Engineer: A phenylalanine stands out from a helix on this target, a nucleotidyltransferase family protein from a Lentisphaerota bacterium, and both helices of a 91-residue minibinder gather around it.

The target sequence is: MKDKQQILSLFESNGGLLRRLGVMRIGLFGSVARGDATRDSDVDVLVEFTRAGHTFDNFNRLCDFLEANIGMNYDLITPQSLKPRVRQKVANEVQYAAFAG

The starting binder is: DKKDKKKKKKKEKRKKKKKIKRLIFRRTRRRLKGVIESVRKILREYEEEPDEETRKEFNRLEKILNDFVLDYFEDFTADTHVEILDEKKKQ

Folding the sequences together gives this model.
């Protein structure tokens, strides 16, 4: 699944689960967000966890969710793990899912 | 023809390297999840009523392990991603 709107809709439809995993915001960037993704492109996912939800258990469960729903070709990134220059580029490009809360 | 073949070979090598990195990511993540779950099971089954201080110590060590593993995986993916983002600039 490499379509931006399908992936954003997946996140929006699963807002309750994602919030239970501590997800505050989740979005797409990179080639999928820009609209120039190919079959070989990764799905670049940016996630922000709540402070209490930023744990390996929740990170791992989110990875399981992505694998089950969009396949193995994804990268799951948190803003804190990015160097400032890259973080700014991602922030200018990211498209967040709109789920309740 | 020779130029196109070299360019295609280089692209395939890069894709293969990335694929291997993703497999390592998934395998290591699953193994460490298994280790953490095994430790939790042992602690849950160890003496039904450890004292308050021992329970706090178990929780602290578990948290330290979780935080360490999380930091490792976030750094692992961030390095891969920076390289991908900069790739398009070269055109």
């Amino acid at each position: 699944m490499k379509d931006k709107q399908q992936i954003l809709s997946l996140f929006e439809s699963n807002g309750g689960l994602l919030r239970r995993l501590g997800v505050m915001r989740i979005g797409l960037f990179g080639s999928v967000a820009r609209g120039d993704a190919t079959r070989d492109s990764d799905v670049d996912v940016l996630v922000e966890f709540t402070r209490a939800g930023h744990t390996f258990d929740n990170f791992n469960r989110l990875c399981d969710f992505l694998e089950a729903n969009i396949g193995m070709n994804y990268d799951l990134i948190t803003p804190q793990s990015l160097k400032p220059r890259v973080r700014q580029k991602v922030a200018n490009e990211v498209q967040y899912a709109a789920f309740a809360g | 023809d020779k130029k196109d073949k070299k360019k295609k070979k280089k692209k395939e090598k890069r894709k293969k390297k990335k694929k291997i990195k993703r497999l390592i990511f998934r395998r290591t993540r699953r193994r460490l999840k298994g280790v953490i779950e095994s430790v939790r099971k042992i602690l849950r089954e160890y003496e039904e009523e450890p004292d308050e201080e021992t329970r706090k110590e178990f929780n602290r060590l578990e948290k330290i392990l979780n935080d360490f593993v999380l930091d490792y995986f976030e750094d692992f993916t961030a390095d891969t991603h920076v390289e991908i983002l900069d790739e398009k600039k070269k055109q």

How do they meet?

Analyst: All structures and binding outcomes here are computed predictions, with no experimental measurement behind them. That residue is the target's Phe56, which forms a hydrophobic patch with Phe59. Binder helix 1 offers basic side chains to the target's Asp40, Asp42, Asp57 and Glu67, while helix 2 runs past the target's His54 and Ser81.

Engineer: The starting binder is our parent sequence. What comes of mutating its arginine 31 to isoleucine and leucine 70 to methionine?

Analyst: Predicted affinity increases, and both mutations are kept. On helix 2, Met70 covers the same target residues as leucine: His54, Thr55, Phe56 and Phe59. Position 31, on helix 1, has no lasting contact either way. Flexible methionine may fit the patch better, but the two effects cannot be separated.

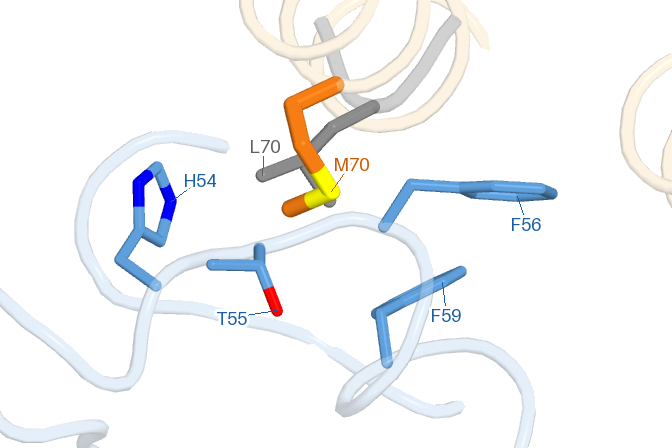
Leucine 70 to methionine, with the old side chain gray, the new one orange, and target His54, Thr55, Phe56 and Phe59 blue. Throughout, dashed lines are the polar contacts of just the one model drawn; the text goes by what most predictions agree on, which may be fewer bonds.

Engineer: And lysine 33 to leucine with glutamate 74 to serine?

Analyst: That variant is predicted to bind worse, so the parent sequence stays. Leu33 on helix 1 still meets target Phe56 and adds Asn60. On helix 2, however, Ser74 loses glutamate's hydrogen bonds to target His54 and Thr78, probably because it is too short.

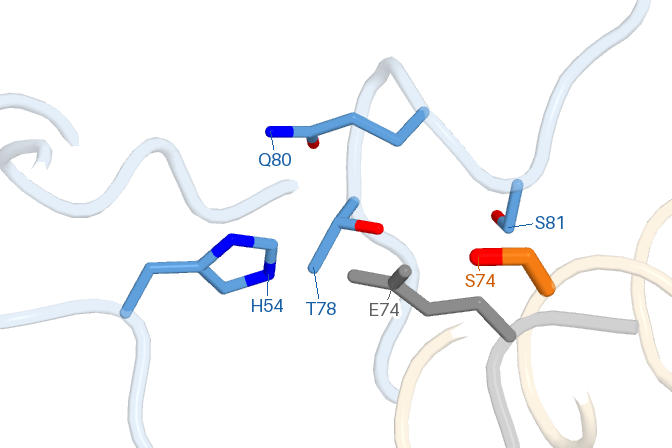
Glutamate 74 to serine, near target His54, Thr78, Gln80 and Ser81.

Engineer: What about arginine 29 to isoleucine and histidine 81 to leucine?

Analyst: Predicted affinity decreases sharply, and no reliable binding arrangement emerges. In the parent sequence, Arg29 on helix 1 lies across target Phe56 and Cys63, hydrogen-bonds to Asn60 and pairs with Asp64 and Glu67. His81 on helix 2 only grazes the target, so losing arginine is the likelier cause.

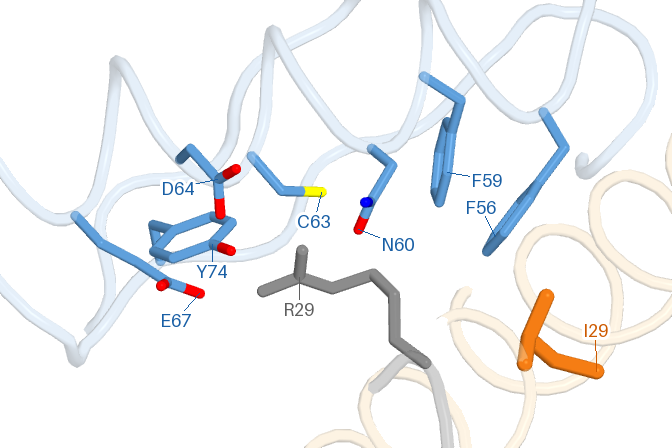
Arginine 29 to isoleucine, overlaid on the parent pose, with target Phe56, Asn60, Asp64 and Glu67.

Engineer: Arginine 22 to alanine, with valine 82 to leucine?

Analyst: Predicted affinity is essentially unchanged, and neither is adopted. Ala22 on helix 1 gives up salt bridges to target Asp42 and Asp75, while Leu82 on helix 2 reaches target Lys83 as well as Val86. Either those bridges matter little or the mutations offset each other.

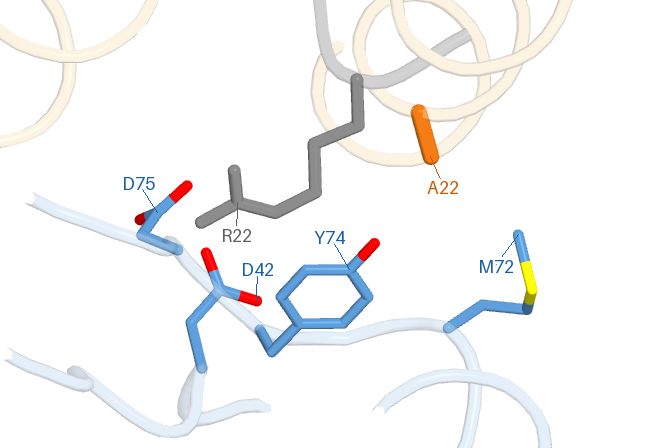
Arginine 22 to alanine, beside target Asp42, Met72, Tyr74 and Asp75.

Engineer: How do aspartate 67 to glutamine and threonine 77 to valine fare?

Analyst: Together they are expected to enhance affinity, and both helix 2 mutations join the parent sequence. Gln67 brushes target Arg51, His54 and Thr55, where aspartate has no stable contact. Val77 rests against target Ser81 instead of hydrogen-bonding to it. Removing a negative charge near an acidic target surface may help, though neither mutation is tested alone.

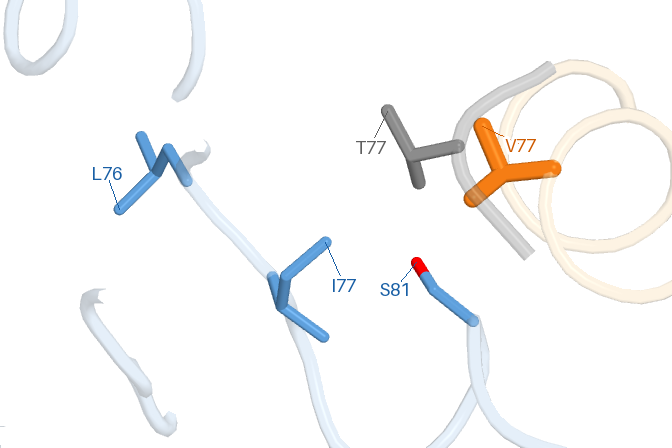
Threonine 77 to valine, with target Leu76, Ile77 and Ser81.

Engineer: What of phenylalanine 73 to arginine and glutamate 74 to leucine?

Analyst: This variant is predicted to bind far worse. The binder shifts, and neither new side chain holds on to the target. Phe73's packing against target Phe56 and Phe59 disappears along with Glu74's hydrogen bonds. The chemistry looks inverted, with a charge offered to aromatic rings and a hydrocarbon to polar groups.

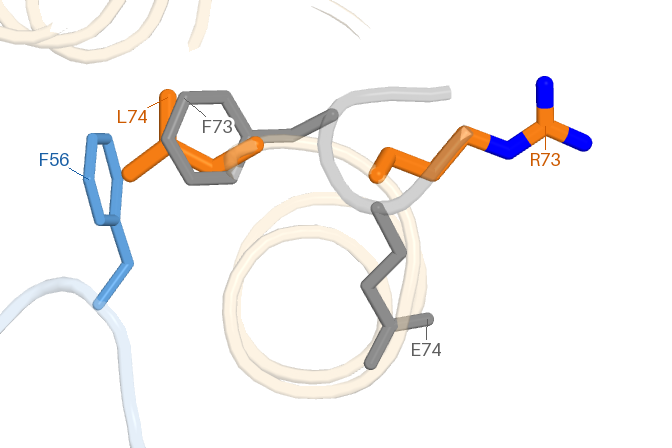
Phenylalanine 73 to arginine and glutamate 74 to leucine, with the old binder overlaid on the new pose near target Phe56.

Engineer: And glutamine 67 to glutamate with glutamate 74 to lysine?

Analyst: Predicted affinity decreases steeply. Glu67 loses glutamine's light contacts, and Lys74 merely skims target Ser81, without bonds to His54 or Thr78. Lysine's side chain cannot accept hydrogen bonds as glutamate's does, which plausibly contributes.

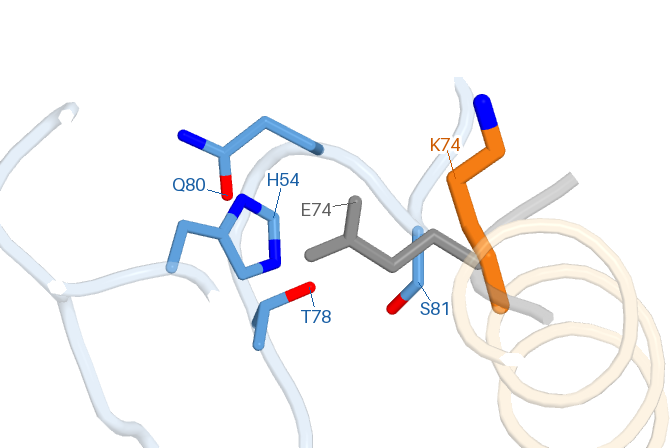
Glutamate 74 to lysine, near target His54, Thr78, Gln80 and Ser81.

Engineer: Methionine 70 to arginine, plus glutamate 74 to tyrosine?

Analyst: The pair is expected to reduce affinity. Tyr74 keeps a hydrogen bond to target His54 and packs broadly, but loses the bond to Thr78. Arg70 bonds to the backbone of target His54 while leaving Phe56 and Phe59. The added packing apparently cannot repay those losses.

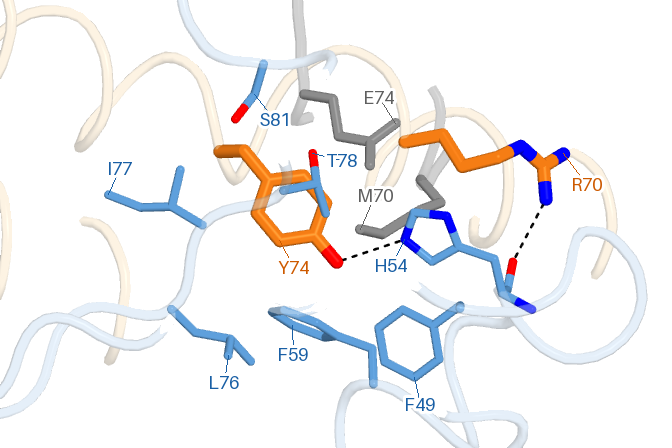
Methionine 70 to arginine and glutamate 74 to tyrosine, among target His54, Phe59, Thr78 and Ser81.

Engineer: What happens with histidine 81 to tyrosine and isoleucine 84 to arginine?

Analyst: Predicted affinity holds about level, so the parent sequence stands. Tyr81 sits more fully against target Ile77, and Arg84 gives a previously unengaged helix 2 position a salt bridge to target Asp75. The contacts do not explain why no benefit follows.

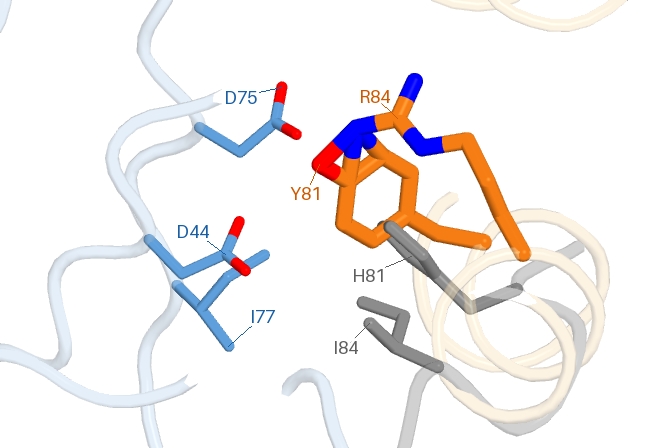
Histidine 81 to tyrosine and isoleucine 84 to arginine, with target Asp44, Asp75 and Ile77.

Engineer: And lysine 21 to leucine with histidine 81 to arginine?

Analyst: This variant is predicted to bind better and becomes the parent sequence. Arg81 leans on target Ile77, which histidine only grazes, and binder Ala78 now meets target Lys83. Position 21 on helix 1 has no steady partner before or after. Both new residues suit helices, so the benefit may partly be indirect.

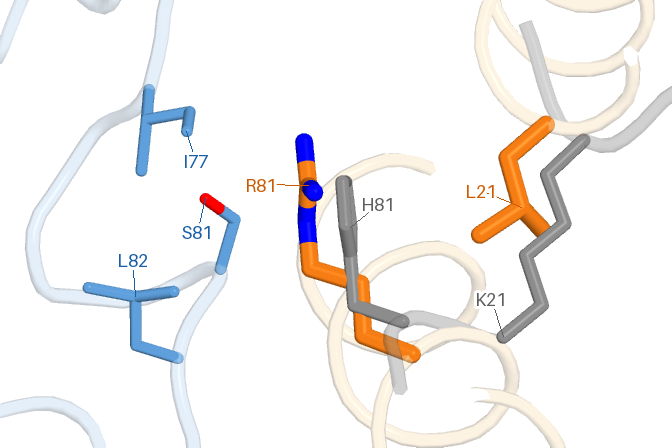
Lysine 21 to leucine and histidine 81 to arginine, with target Ile77, Ser81 and Leu82.

Engineer: How about lysine 33 to asparagine and glutamate 74 to methionine?

Analyst: Predicted affinity decreases. Asn33 gains a hydrogen bond to target Asn60, but Met74 trades the bonds to target His54 and Thr78 for packing. Every replacement of Glu74 so far loses the Thr78 bond, suggesting that it matters, although each comes with another mutation.

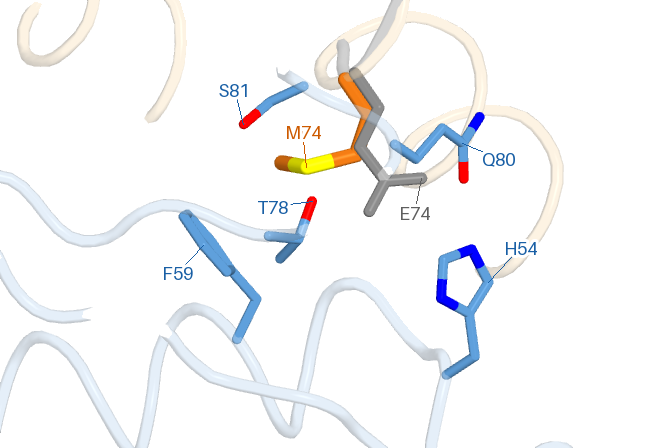
Glutamate 74 to methionine, beside target His54, Phe59, Thr78, Gln80 and Ser81.

Engineer: Isoleucine 36 to tryptophan, with aspartate 86 to tyrosine?

Analyst: These are expected to reduce affinity greatly. Tyr86, late in helix 2, forfeits a salt bridge to target Arg85. Trp36 on helix 1 stays on target Phe56 and bonds to Asp57, but binder Arg29 comes off that phenylalanine. Crowding by the large ring, the lost charge pair, or both may be responsible.

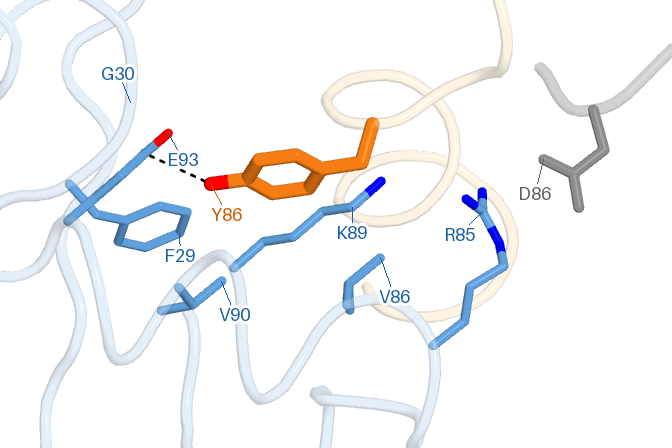
Aspartate 86 to tyrosine, with the old binder overlaid on the new pose near target Arg85 and Val86.

Engineer: What does valine 82 to glutamate do alone?

Analyst: Predicted affinity increases, and the mutation is carried forward. Both side chains lie against target Lys83, and binder Arg81 now touches target Leu82. A negative charge probably suits the neighboring lysine, although no salt bridge appears between them.

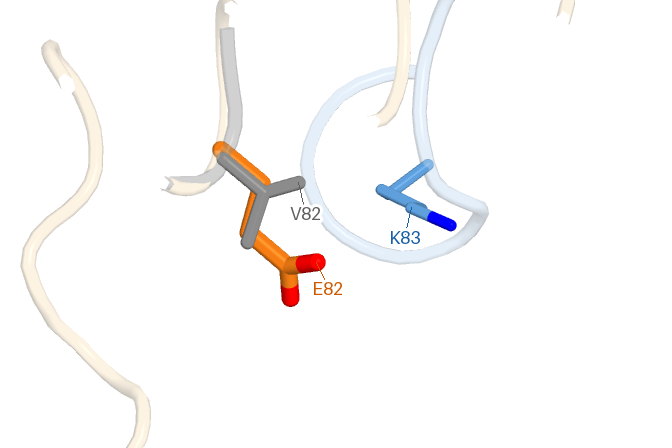
Valine 82 to glutamate, next to target Lys83.

Engineer: And tyrosine 46 to glutamate alone?

Analyst: It is predicted to bind worse. Neither residue at this helix 1 position engages the target, so direct contacts offer no explanation. Elsewhere, binder Lys18 loses its salt bridge to target Asp44, perhaps because tyrosine helps set the binder's shape.

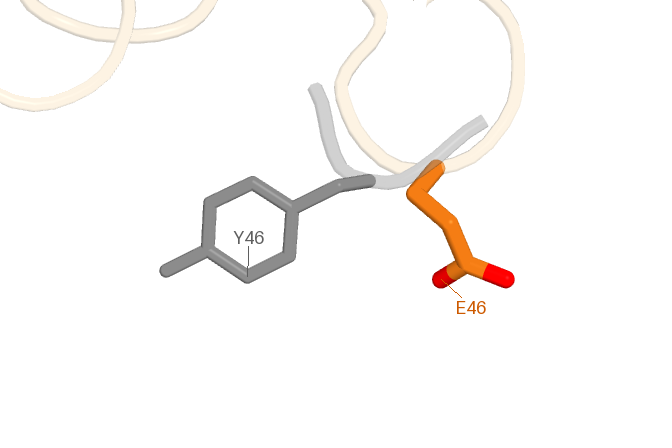
Tyrosine 46 to glutamate, with no target residue near enough to draw.

Engineer: What about arginine 29 to glycine and glutamate 82 to tryptophan?

Analyst: Predicted affinity decreases drastically, and the binder cannot be placed with confidence. Glycine has no side chain to replace Arg29's contacts with target Phe56, Phe59, Asn60 and Glu67, and it tends to loosen helices. Tryptophan also removes the charge beside target Lys83, so both could contribute.

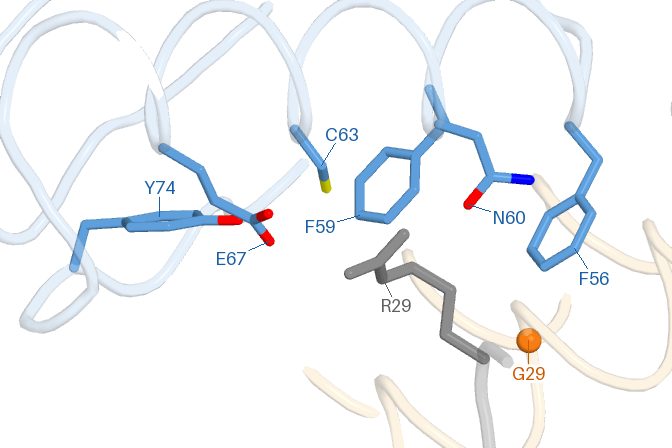
Arginine 29 to glycine, overlaid on the parent pose, with target Phe56, Phe59, Asn60 and Glu67.

Engineer: Leucine 32 to serine, with glutamate 82 to valine?

Analyst: The variant is predicted to bind much worse, with no dependable docking. Restoring Val82 simply recreates the previous parent sequence, which does dock, so the collapse points to Ser32. Leu32 on helix 1 covers target Phe56, a job for which serine is presumably too small and polar.

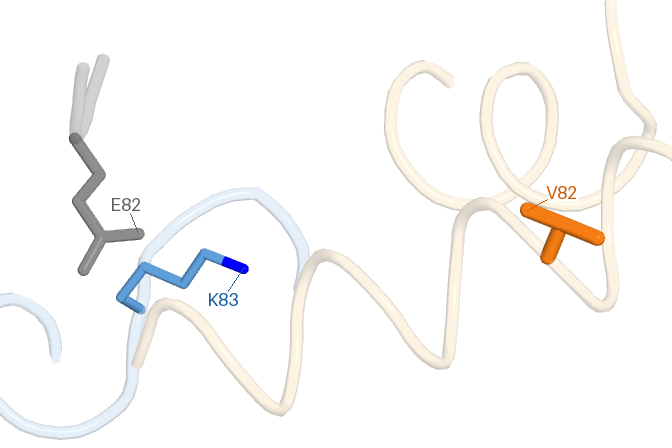
Glutamate 82 to valine, overlaid on the parent pose, beside target Lys83.

Engineer: And asparagine 66 to histidine with valine 77 to leucine?

Analyst: A large decrease in affinity is predicted. Asn66 on helix 2 hydrogen-bonds to the target backbone at Phe56 and Asp57, and to the Asp57 side chain, whereas histidine only rests against that aspartate. Leu77 keeps valine's contact with target Ser81, so losing the compact amide seems the likelier cause.

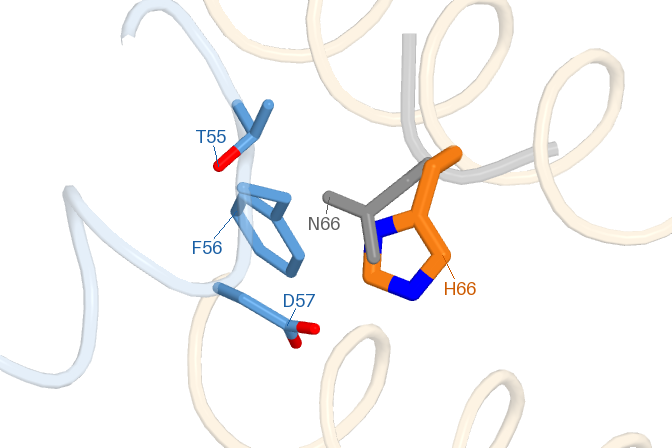
Asparagine 66 to histidine, near target Thr55, Phe56 and Asp57.

Engineer: How do arginine 26 to glutamine and arginine 29 to alanine fare?

Analyst: They are expected to reduce affinity severely, leaving no trustworthy model of the complex. In the parent sequence, Arg26 on helix 1 hydrogen-bonds to the target backbone at Met72 and Tyr74. Glutamine may fall short of it, and Ala29 cannot pair with target Glu67. Their shares of the loss are unknown.

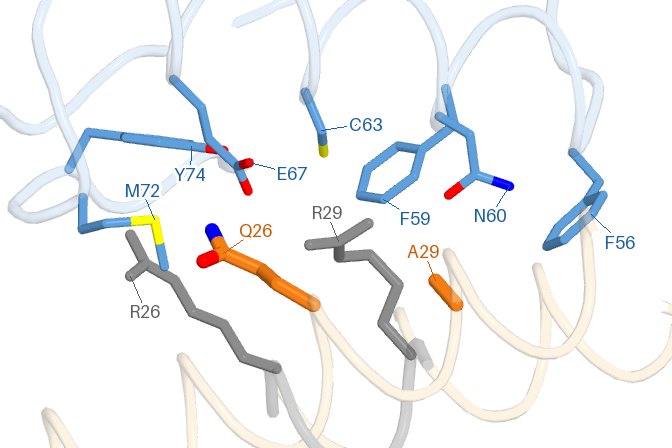
Arginine 26 to glutamine and arginine 29 to alanine, with target Phe56, Asn60, Glu67, Met72 and Tyr74.

Engineer: Which design comes out best overall?

Analyst: The one carrying Leu21, Ile31, Gln67, Met70, Val77, Arg81 and Glu82. It is predicted to bind far better than the starting binder, with a confidently modelled interface.

Its sequence is: DKKDKKKKKKKEKRKKKKKILRLIFRRTRRILKGVIESVRKILREYEEEPDEETRKEFNRLEKILNQFVMDYFEDFVADTREEILDEKKKQ

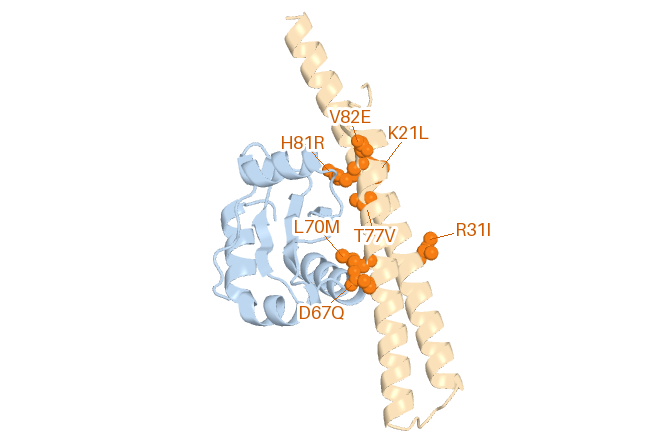
The whole final complex, with the target pale blue, the binder pale orange, and side chains that differ from the start as orange spheres.

Engineer: So what does this target want from a binder?

Analyst: The predictions favor a hydrophobic cover for target Phe56, built from binder Leu32, Ile36, Val69, Met70 and Phe73, with the last two also reaching target Phe59. Around it they favor polar side chains of the right reach: Arg29 for target Asn60 and Glu67, Arg26 and Asn66 for the target backbone, and Glu74 for target His54 and Thr78. An acidic residue at binder position 82 suits target Lys83, and neutral Gln67 with Val77 is favored as a pair.

They argue against putting serine or arginine into the hydrophobic cover, replacing Arg29 or Glu74, and possibly adding bulk at binder position 36. Even binder Tyr46, away from the interface, is better kept than made acidic. Most of this evidence comes from paired mutations, so individual roles remain inferences, but added contacts alone do not reliably raise predicted affinity.